# Fitting a helical minibinder to a DUF4180 protein

The site on this bacterial DUF4180 domain-containing protein posed a problem of mixed chemistry. Its helices presented tryptophan, leucine and tyrosine side chains among glutamates, arginines and a lysine. A binder had to cover the greasy surface while leaving the nearby charges with either water or a suitable partner.

Target sequence: MDRSIEIRGRRVLLCAEDGPLLASERDIGEFLGAAWAEEAGLVVIPVARLSDDFFRLSTRLAGEVAQKFVNYRLQLAIIGDISRWSAESKALRDFVHEANQGQALWFLNDMNALEQRLAGAAAKP

Starting minibinder, 65 residues: SLEDMSPEGREMLRQALRQAMGMLARKLNELERNGPDSLSPEERRDYLVMLEVFFELAETRAQMQ

Structure prediction before any mutation:
Amino acid sequence: MDRSIEIRGRRVLLCAEDGPLLASERDIGEFLGAAWAEEAGLVVIPVARLSDDFFRLSTRLAGEVAQKFVNYRLQLAIIGDISRWSAESKALRDFVHEANQGQALWFLNDMNALEQRLAGAAAKP
Amino acid sequence: SLEDMSPEGREMLRQALRQAMGMLARKLNELERNGPDSLSPEERRDYLVMLEVFFELAETRAQMQ
């Protein structure tokens, strides 16, 4: 089950690998609601909870998810190996690179990478 | 006042606020799904009030920390 944890003083909603997919815009509300119910400012979604459509940029699902999280004052980290989609899409590789330069949406290999990323951001307001 | 509450009462209030904020976020997202133009004038008024309340409660909860 999804659970709330604390990493480097940040309350994080860690979504379980088993559970309903985020496959369309209608699925976003459950993640937003769970984060706010747990007082989590950062949501971690493992790749196993995301549909292929999330990684197909032409569906606009990834962009819609990112915009909703920004609007609701939430950060989002996708954890896991995305090479089966990124190997075949330069657009996805560029999107991931640009997202990882910002603060709203990160694509990271594992939880250790997330913890390191949060350690680097700890001095910011 | 929150500071006068027992630890148990304060925790129960926090849990109620957590549930309310989660429900409000889900409802606000549902109303936003088809865009603001899809709402009747009355629905839009209710949505804007609910959105204001949501972020006011978010500020209040932050001050409880």

Every structure and every verdict on binding here came from computation, and none was measured.

In the starting model, the binder's Met21, Phe54 and Ala58 gathered around target Trp36, while its Leu28, Glu32 and Phe54 met target Tyr72. Salt bridges reached the target's Glu30, Glu39 and Lys68. Each design was made from the current lead, the best sequence up to that point, and compared with it.

## 1. A25V

A25V gave a predicted loss and was dropped. In the binder's first helix, Ala25 had rested against target Leu32; with valine, no reliable binding pose emerged. A branched side chain may have been too bulky for this spot, and valine also favors helices less than alanine does.

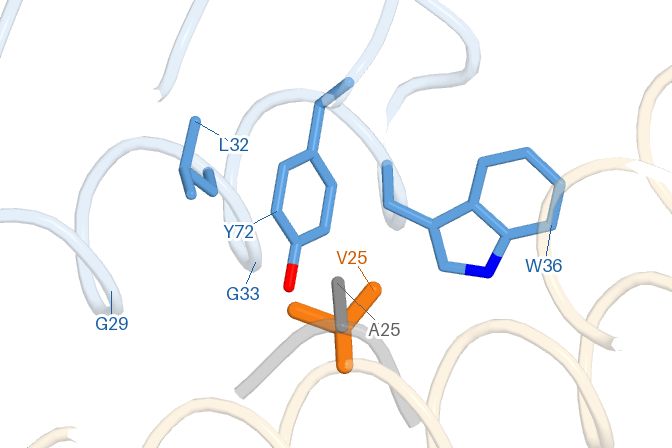
A25V with target Gly29, Leu32, Gly33, Trp36 and Tyr72, showing the old side chain in gray, the new one in orange and the target's residues in blue. The close-ups each come from a single predicted structure, whose polar contacts are dashed; only those that persist from model to model count as bonds in the text.

## 2. R33S

R33S came out far ahead in the prediction and became the current lead. Arg33, in the binder's first helix, had lain against target Arg26. Serine touched both Glu25 and Arg26 of the target and hydrogen-bonded to the latter's backbone. Binder Asn29 gained hydrogen bonds to the backbone of the same two residues, and binder Phe55 reached target Tyr72. Removing a long, positive side chain from beside another arginine probably let the helix settle closer.

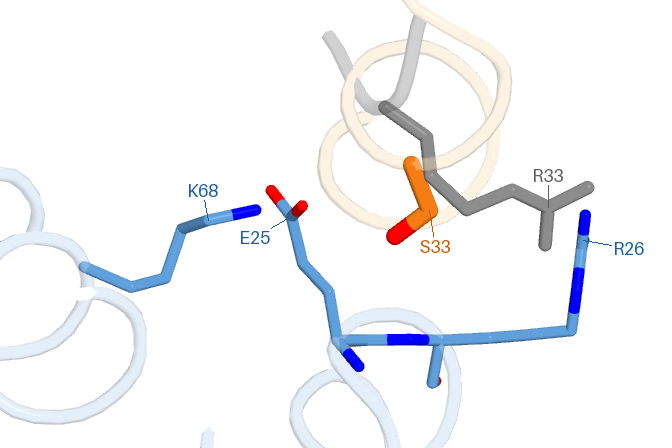
R33S beside target Glu25, Arg26 and Lys68.

## 3. R61Y

The prediction put R61Y behind the current lead. From the binder's second helix, Arg61 had formed a salt bridge with target Glu39 and met target Trp36 through packing and a backbone hydrogen bond. Tyrosine touched and hydrogen-bonded to Glu39, but gave up the charge pairing and the Trp36 contacts, which may explain the loss. Arginine stayed.

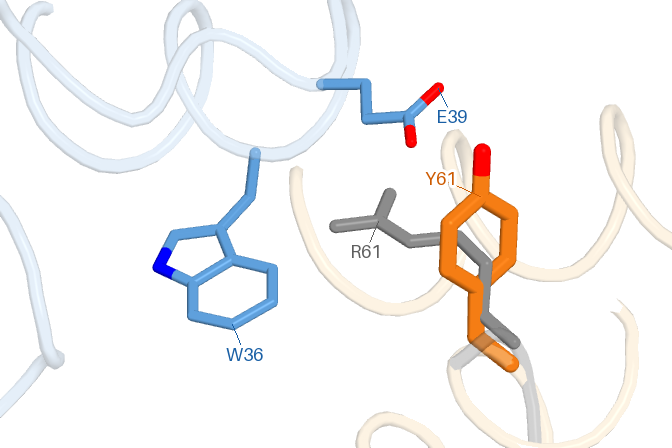
R61Y with target Trp36 and Glu39.

## 4. R14K + R18G

R14K + R18G left the prediction about level and was not adopted. Both arginines, in the binder's first helix, had formed salt bridges with target Glu39. Lys14 only grazed that glutamate, and Gly18 scarcely reached target Trp36 and Ala37. Binder Phe55 also lost target Tyr72, and binder Arg61 stopped packing against Trp36. The contacts did not explain why this cost so little, though ending the repulsion between binder Arg18 and target Arg11 may have compensated.

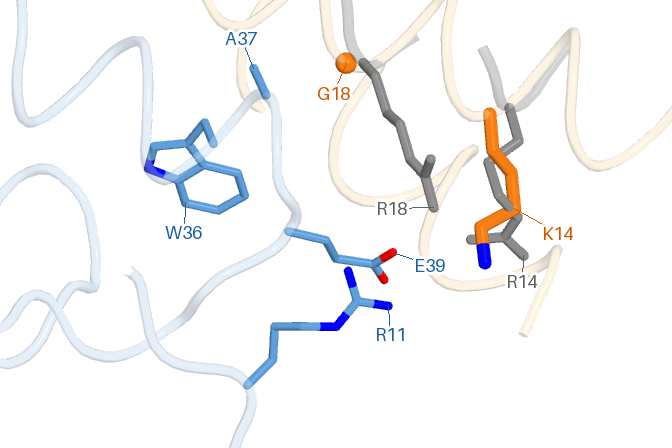
R14K + R18G near target Arg11, Trp36, Ala37 and Glu39.

## 5. P36L + R61Q

A predicted gain followed P36L + R61Q, and both swaps entered the current lead. Binder position 36, in a loop, had no lasting target contact as either proline or leucine. Binder Gln61 still lay against target Glu39, without arginine's salt bridge or its contacts with target Trp36, while the binder's terminal Gln65 gained a hydrogen bond to Glu39. Either this rearrangement or a change in the loop could have helped.

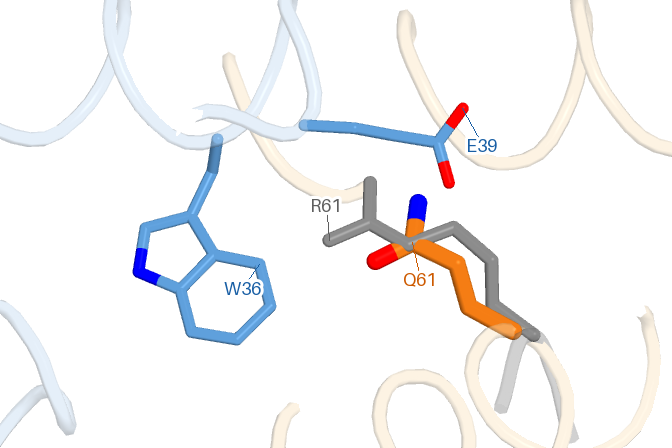
R61Q with target Trp36 and Glu39.

## 6. E32K + F54N

E32K + F54N brought a large predicted loss and was discarded. The model could no longer place the binder with confidence. Its Glu32 had paired with target Lys68 and hydrogen-bonded to target Tyr72, while its Phe54 had spanned target Trp36 and Tyr72. Lysine would face a like charge, and asparagine would put a small polar group between aromatic rings. Either could have been damaging.

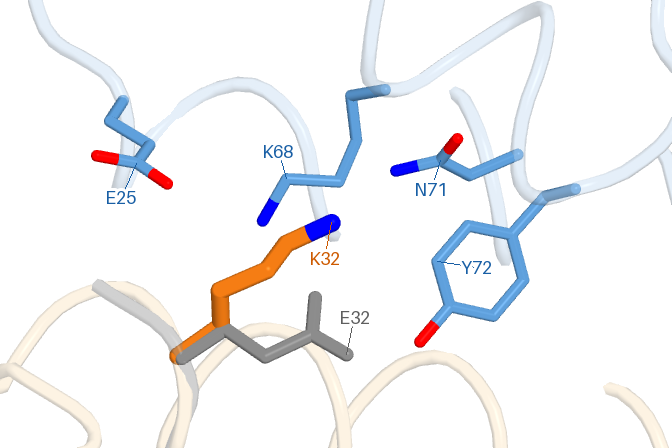
E32K laid onto the earlier design's pose, with target Glu25, Lys68, Asn71 and Tyr72.

## 7. N29E + S33E

With N29E + S33E, the design fell far behind in the prediction, and neither swap was kept. Binder Asn29 had hydrogen-bonded to target Lys68 and the backbone of target Glu25 and Arg26, with binder Ser33 alongside. The variant had no dependable pose. Glutamate's charged side chain cannot donate hydrogen bonds, and two new acids near target Glu25 and Glu30 plausibly added repulsion.

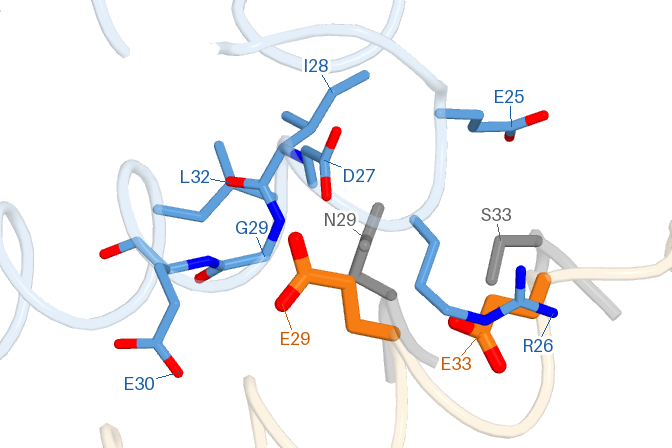
N29E + S33E laid onto the earlier design's pose, with target Glu25 through Glu30 and Leu32.

## 8. R14D + F55Y

R14D + F55Y produced a large predicted loss, leaving the current lead in place. Binder Arg14 had only brushed target Glu39, but aspartate put a like charge near it, and binder Arg18 lost its salt bridge there. In the binder's second helix, Tyr55 kept phenylalanine's contact with target Arg73 and hydrogen-bonded to the backbone of target Asn71, but lost target Tyr72. A new hydrogen bond was thus no guarantee of progress, although the blame could not be assigned to one swap.

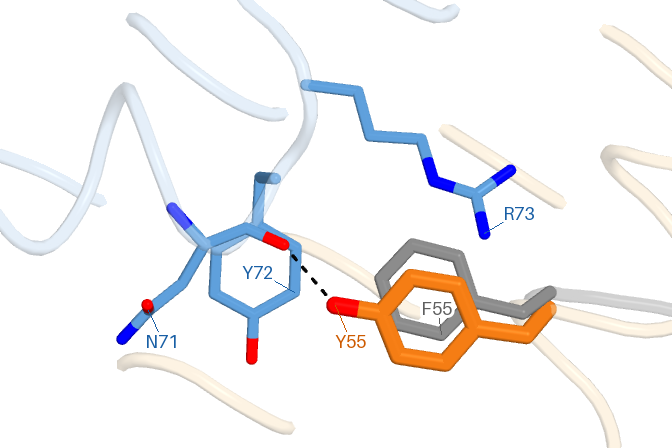
F55Y beside target Asn71, Tyr72 and Arg73.

## 9. S33R + Q61R

Restoring two starting arginines through S33R + Q61R came out far behind in the prediction. Binder Ser33 had touched target Glu25 and Arg26, and binder Gln61 target Glu39; the variant could not be placed reliably and was set aside. Renewed crowding and repulsion at Arg26 would agree with design 2, though the second swap may have contributed.

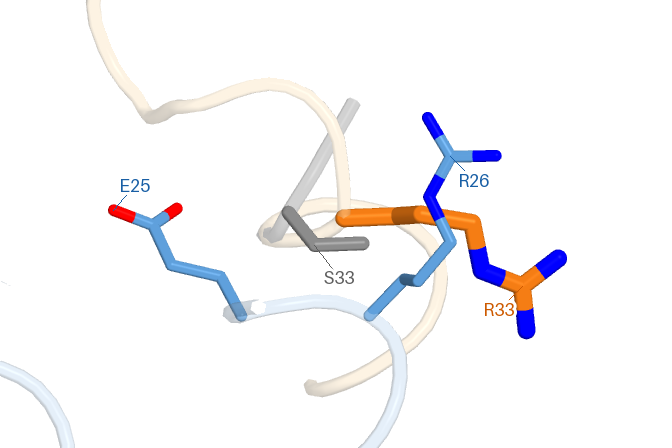
S33R with target Glu25 and Arg26.

## 10. M21L + E52Q

M21L + E52Q delivered a predicted gain and became the current lead. In the binder's first helix, Leu21 leaned on target Trp36 as methionine had. Position 52, in the second helix, made no persistent target contact before or after, and binder Arg26 lost its packing against target Glu30. The contacts offered no clear explanation. Less flexible leucine may have suited the tryptophan ring, or removing a negative charge may have helped near an acidic target.

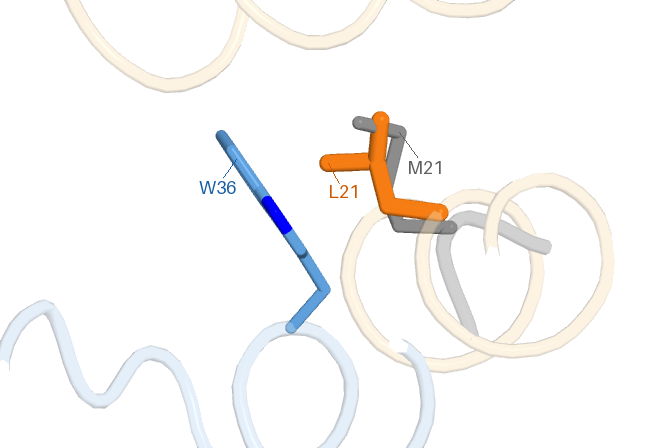
M21L against target Trp36.

## 11. L21M + Q61R

L21M + Q61R came out behind in the prediction and was dropped. Binder Met21 still met target Trp36, and binder Arg61 regained its packing and backbone hydrogen bond there, though no salt bridge to target Glu39. Elsewhere, binder Glu59 paired with target Arg73, and binder Arg26 again lay against target Glu30. These added contacts did not account for the loss, a reminder that a busier interface need not fare better.

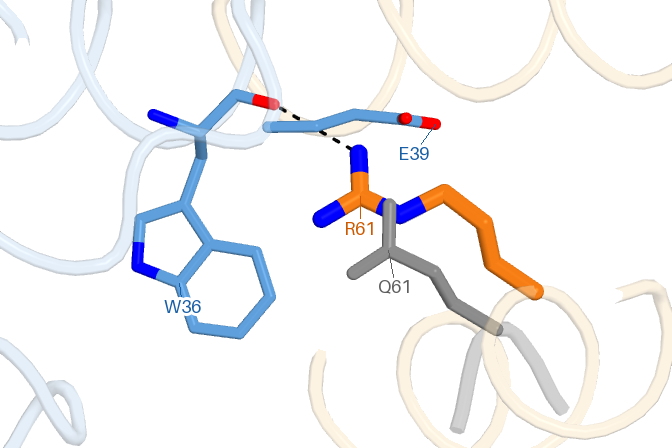
Q61R with target Trp36 and Glu39.

## 12. R18I

The single swap R18I led to a predicted loss, so arginine remained. Binder Arg18 had stretched along target Ala37, Glu38 and Glu39, forming a salt bridge with the last. Isoleucine touched only Ala37 and Glu39, and binder Gln61 lost its Glu39 contact too. Poorer engagement of that glutamate was a plausible cause, but the salt bridge was not always essential: design 4 had tolerated glycine here in a different background.

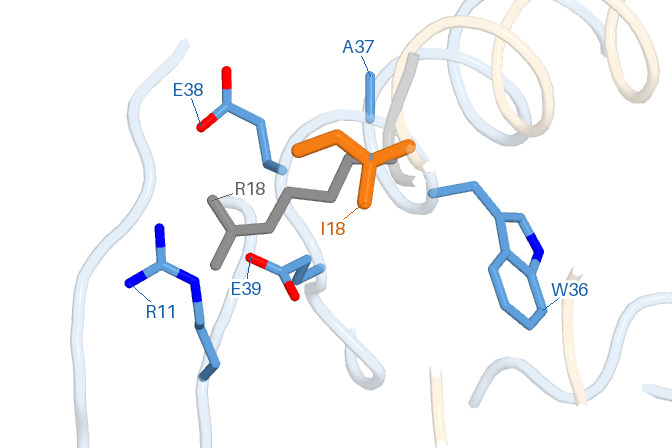
R18I near target Arg11 and Trp36 through Glu39.

## 13. A25I + S33E

A large predicted loss ruled out A25I + S33E. The binder adopted a different pose in which neither new residue held a steady contact, whereas its Ala25 had met target Leu32 and its Ser33 target Glu25 and Arg26. Added bulk, added charge or both probably disfavored the original fit of the first helix.

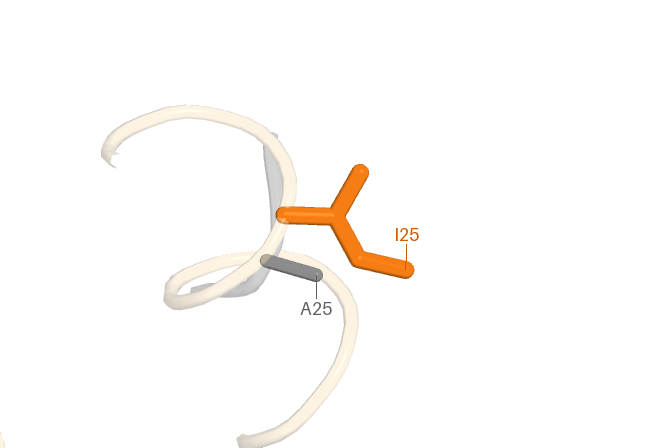
A25I, with the old binder laid onto the new pose.

## 14. R14N + S33N

R14N + S33N finished far behind in the prediction and was not retained. Binder Asn14 hydrogen-bonded to target Glu39, which arginine had hardly reached. Binder Asn33 bonded to target Lys68 and the backbone of target Glu25, but lost serine's contact with target Arg26. Binder Ala25 gained target Tyr72, while binder Asn29 lost both backbone hydrogen bonds and its contact with target Ile28. The new bonds may have come at the expense of a more valuable network.

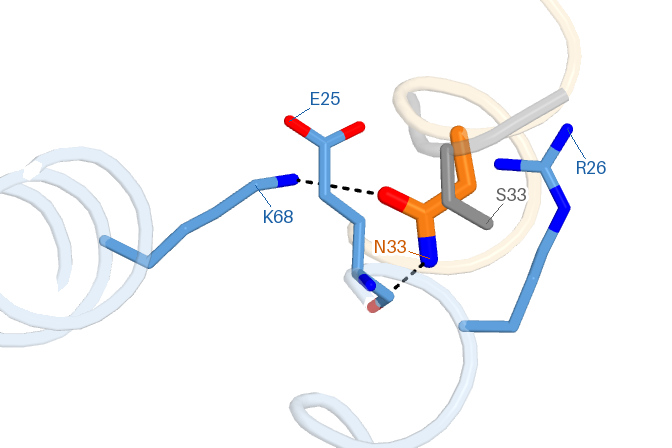
S33N beside target Glu25, Arg26 and Lys68.

## 15. L21M + A25V

For L21M + A25V, the predicted loss was large, and the current lead stood. Binder Leu21 and Ala25 had covered target Trp36 and Leu32 respectively, but the variant's placement was uncertain. Valine alone had unsettled the pose in design 1, making it the likelier culprit without clearing methionine.

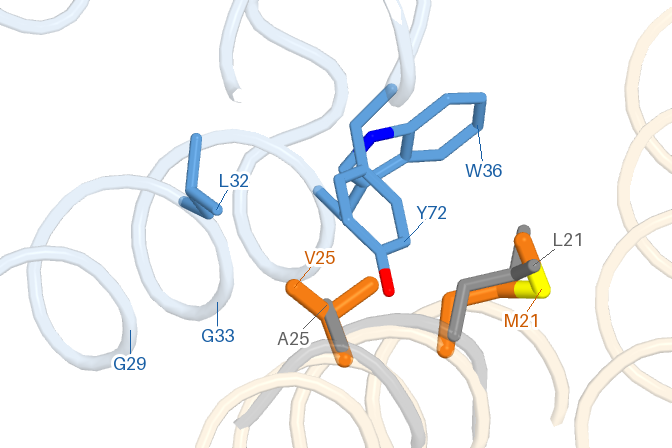
L21M + A25V with target Gly29, Leu32, Gly33, Trp36 and Tyr72.

## 16. N29D + Q61Y

The prediction placed N29D + Q61Y far behind, and both swaps were dropped. No trustworthy pose remained. Aspartate is about the size of binder Asn29 but lacks its amide donor, so it probably could not keep the bonds to the backbone of target Glu25 and Arg26. Tyrosine, replacing binder Gln61 beside target Glu39, had already fared worse than arginine and may have added to the loss.

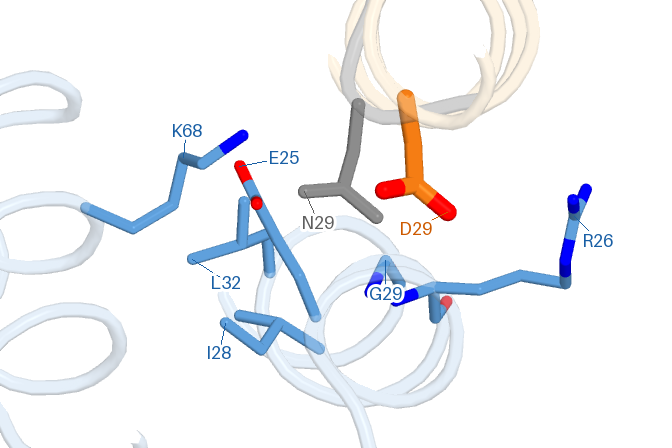
N29D laid onto the earlier design's pose, with target Glu25, Arg26, Ile28, Gly29, Leu32 and Lys68.

## 17. E32Y + F54V

E32Y + F54V incurred a large predicted loss and was rejected. The model found no convincing arrangement of the two chains. Tyrosine could not reproduce the salt bridge from binder Glu32 to target Lys68, and valine was probably too short to replace binder Phe54 across target Trp36 and Tyr72. Their separate costs remained unknown.

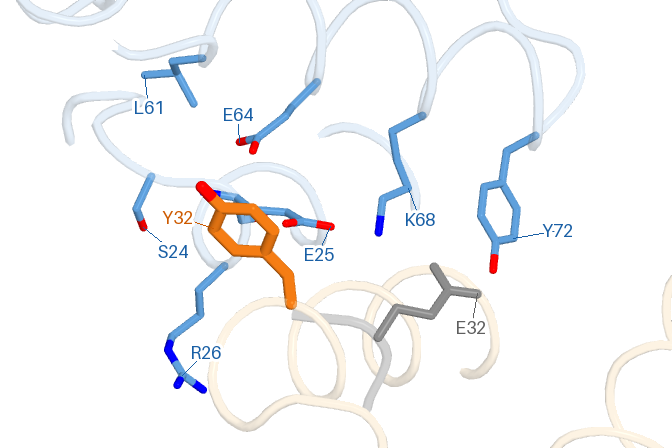
E32Y laid onto the earlier design's pose, with target residues including Glu25, Glu64, Lys68 and Tyr72.

## 18. N29E + F54V

N29E + F54V came out far behind in the prediction, leaving the current lead unchanged. The swaps removed both the binder amide that had bonded to the target's backbone and the ring that had met target Trp36 and Tyr72, and no reliable pose resulted. Each swap had appeared in another losing pair, but neither was tested alone.

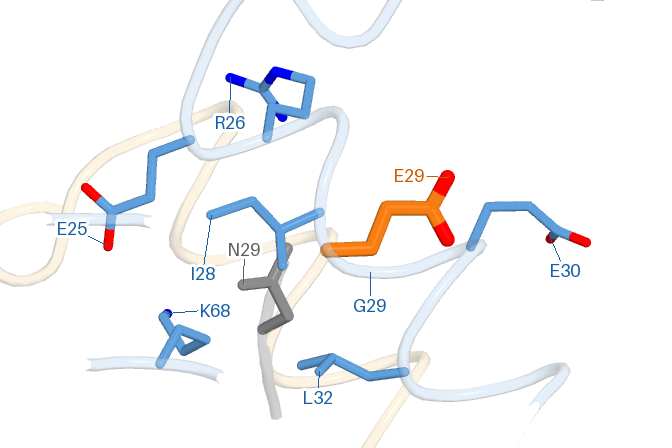
N29E laid onto the earlier design's pose, with target residues including Glu25, Arg26, Gly29, Glu30 and Lys68.

## What the predictions favored

The best sequence was design 10, which carried M21L + R33S + P36L + E52Q + R61Q. It came out far ahead of the start in the prediction, with a confidently modelled interface.

Final sequence: SLEDMSPEGREMLRQALRQALGMLARKLNELESNGLDSLSPEERRDYLVMLQVFFELAETQAQMQ

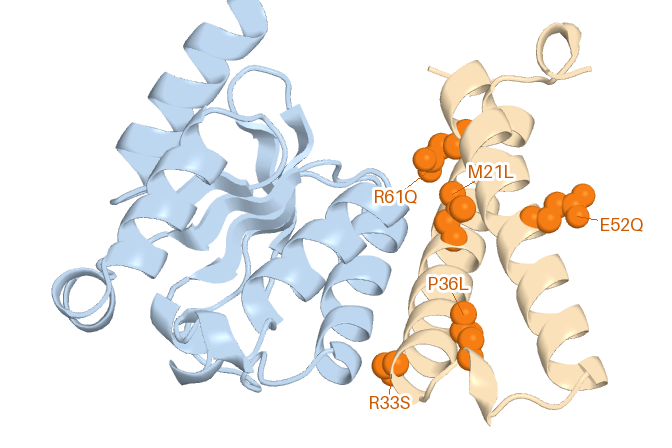
The final complex, with the target in pale blue, the binder in pale orange and side chains that differ from the start as orange spheres.

The predictions favored a hydrophobic center, with the binder's Leu21, Phe54 and Ala58 around target Trp36, and its Leu28 and Phe54 against target Tyr72. Along the binder's first helix, they favored small residues at two positions: alanine at 25, facing target Leu32, and serine at 33, facing target Glu25 and Arg26. That serine was the only swap to yield a predicted gain on its own.

Around this center, the preferred model used matched polar groups. Binder Asn29 offered a neutral amide to the target's backbone, binder Glu32 an acid to target Lys68, and binder Arg26 a positive charge to target Glu30. The binder's Arg18, Gln61 and Gln65 gathered around target Glu39.

Single swaps argued against valine at binder position 25, arginine at 33, isoleucine at 18 and tyrosine at 61. With less certainty, because the swaps came in pairs, the predictions also favored keeping Glu32 and Phe54 and avoiding acids at binder positions 14, 29 and 33.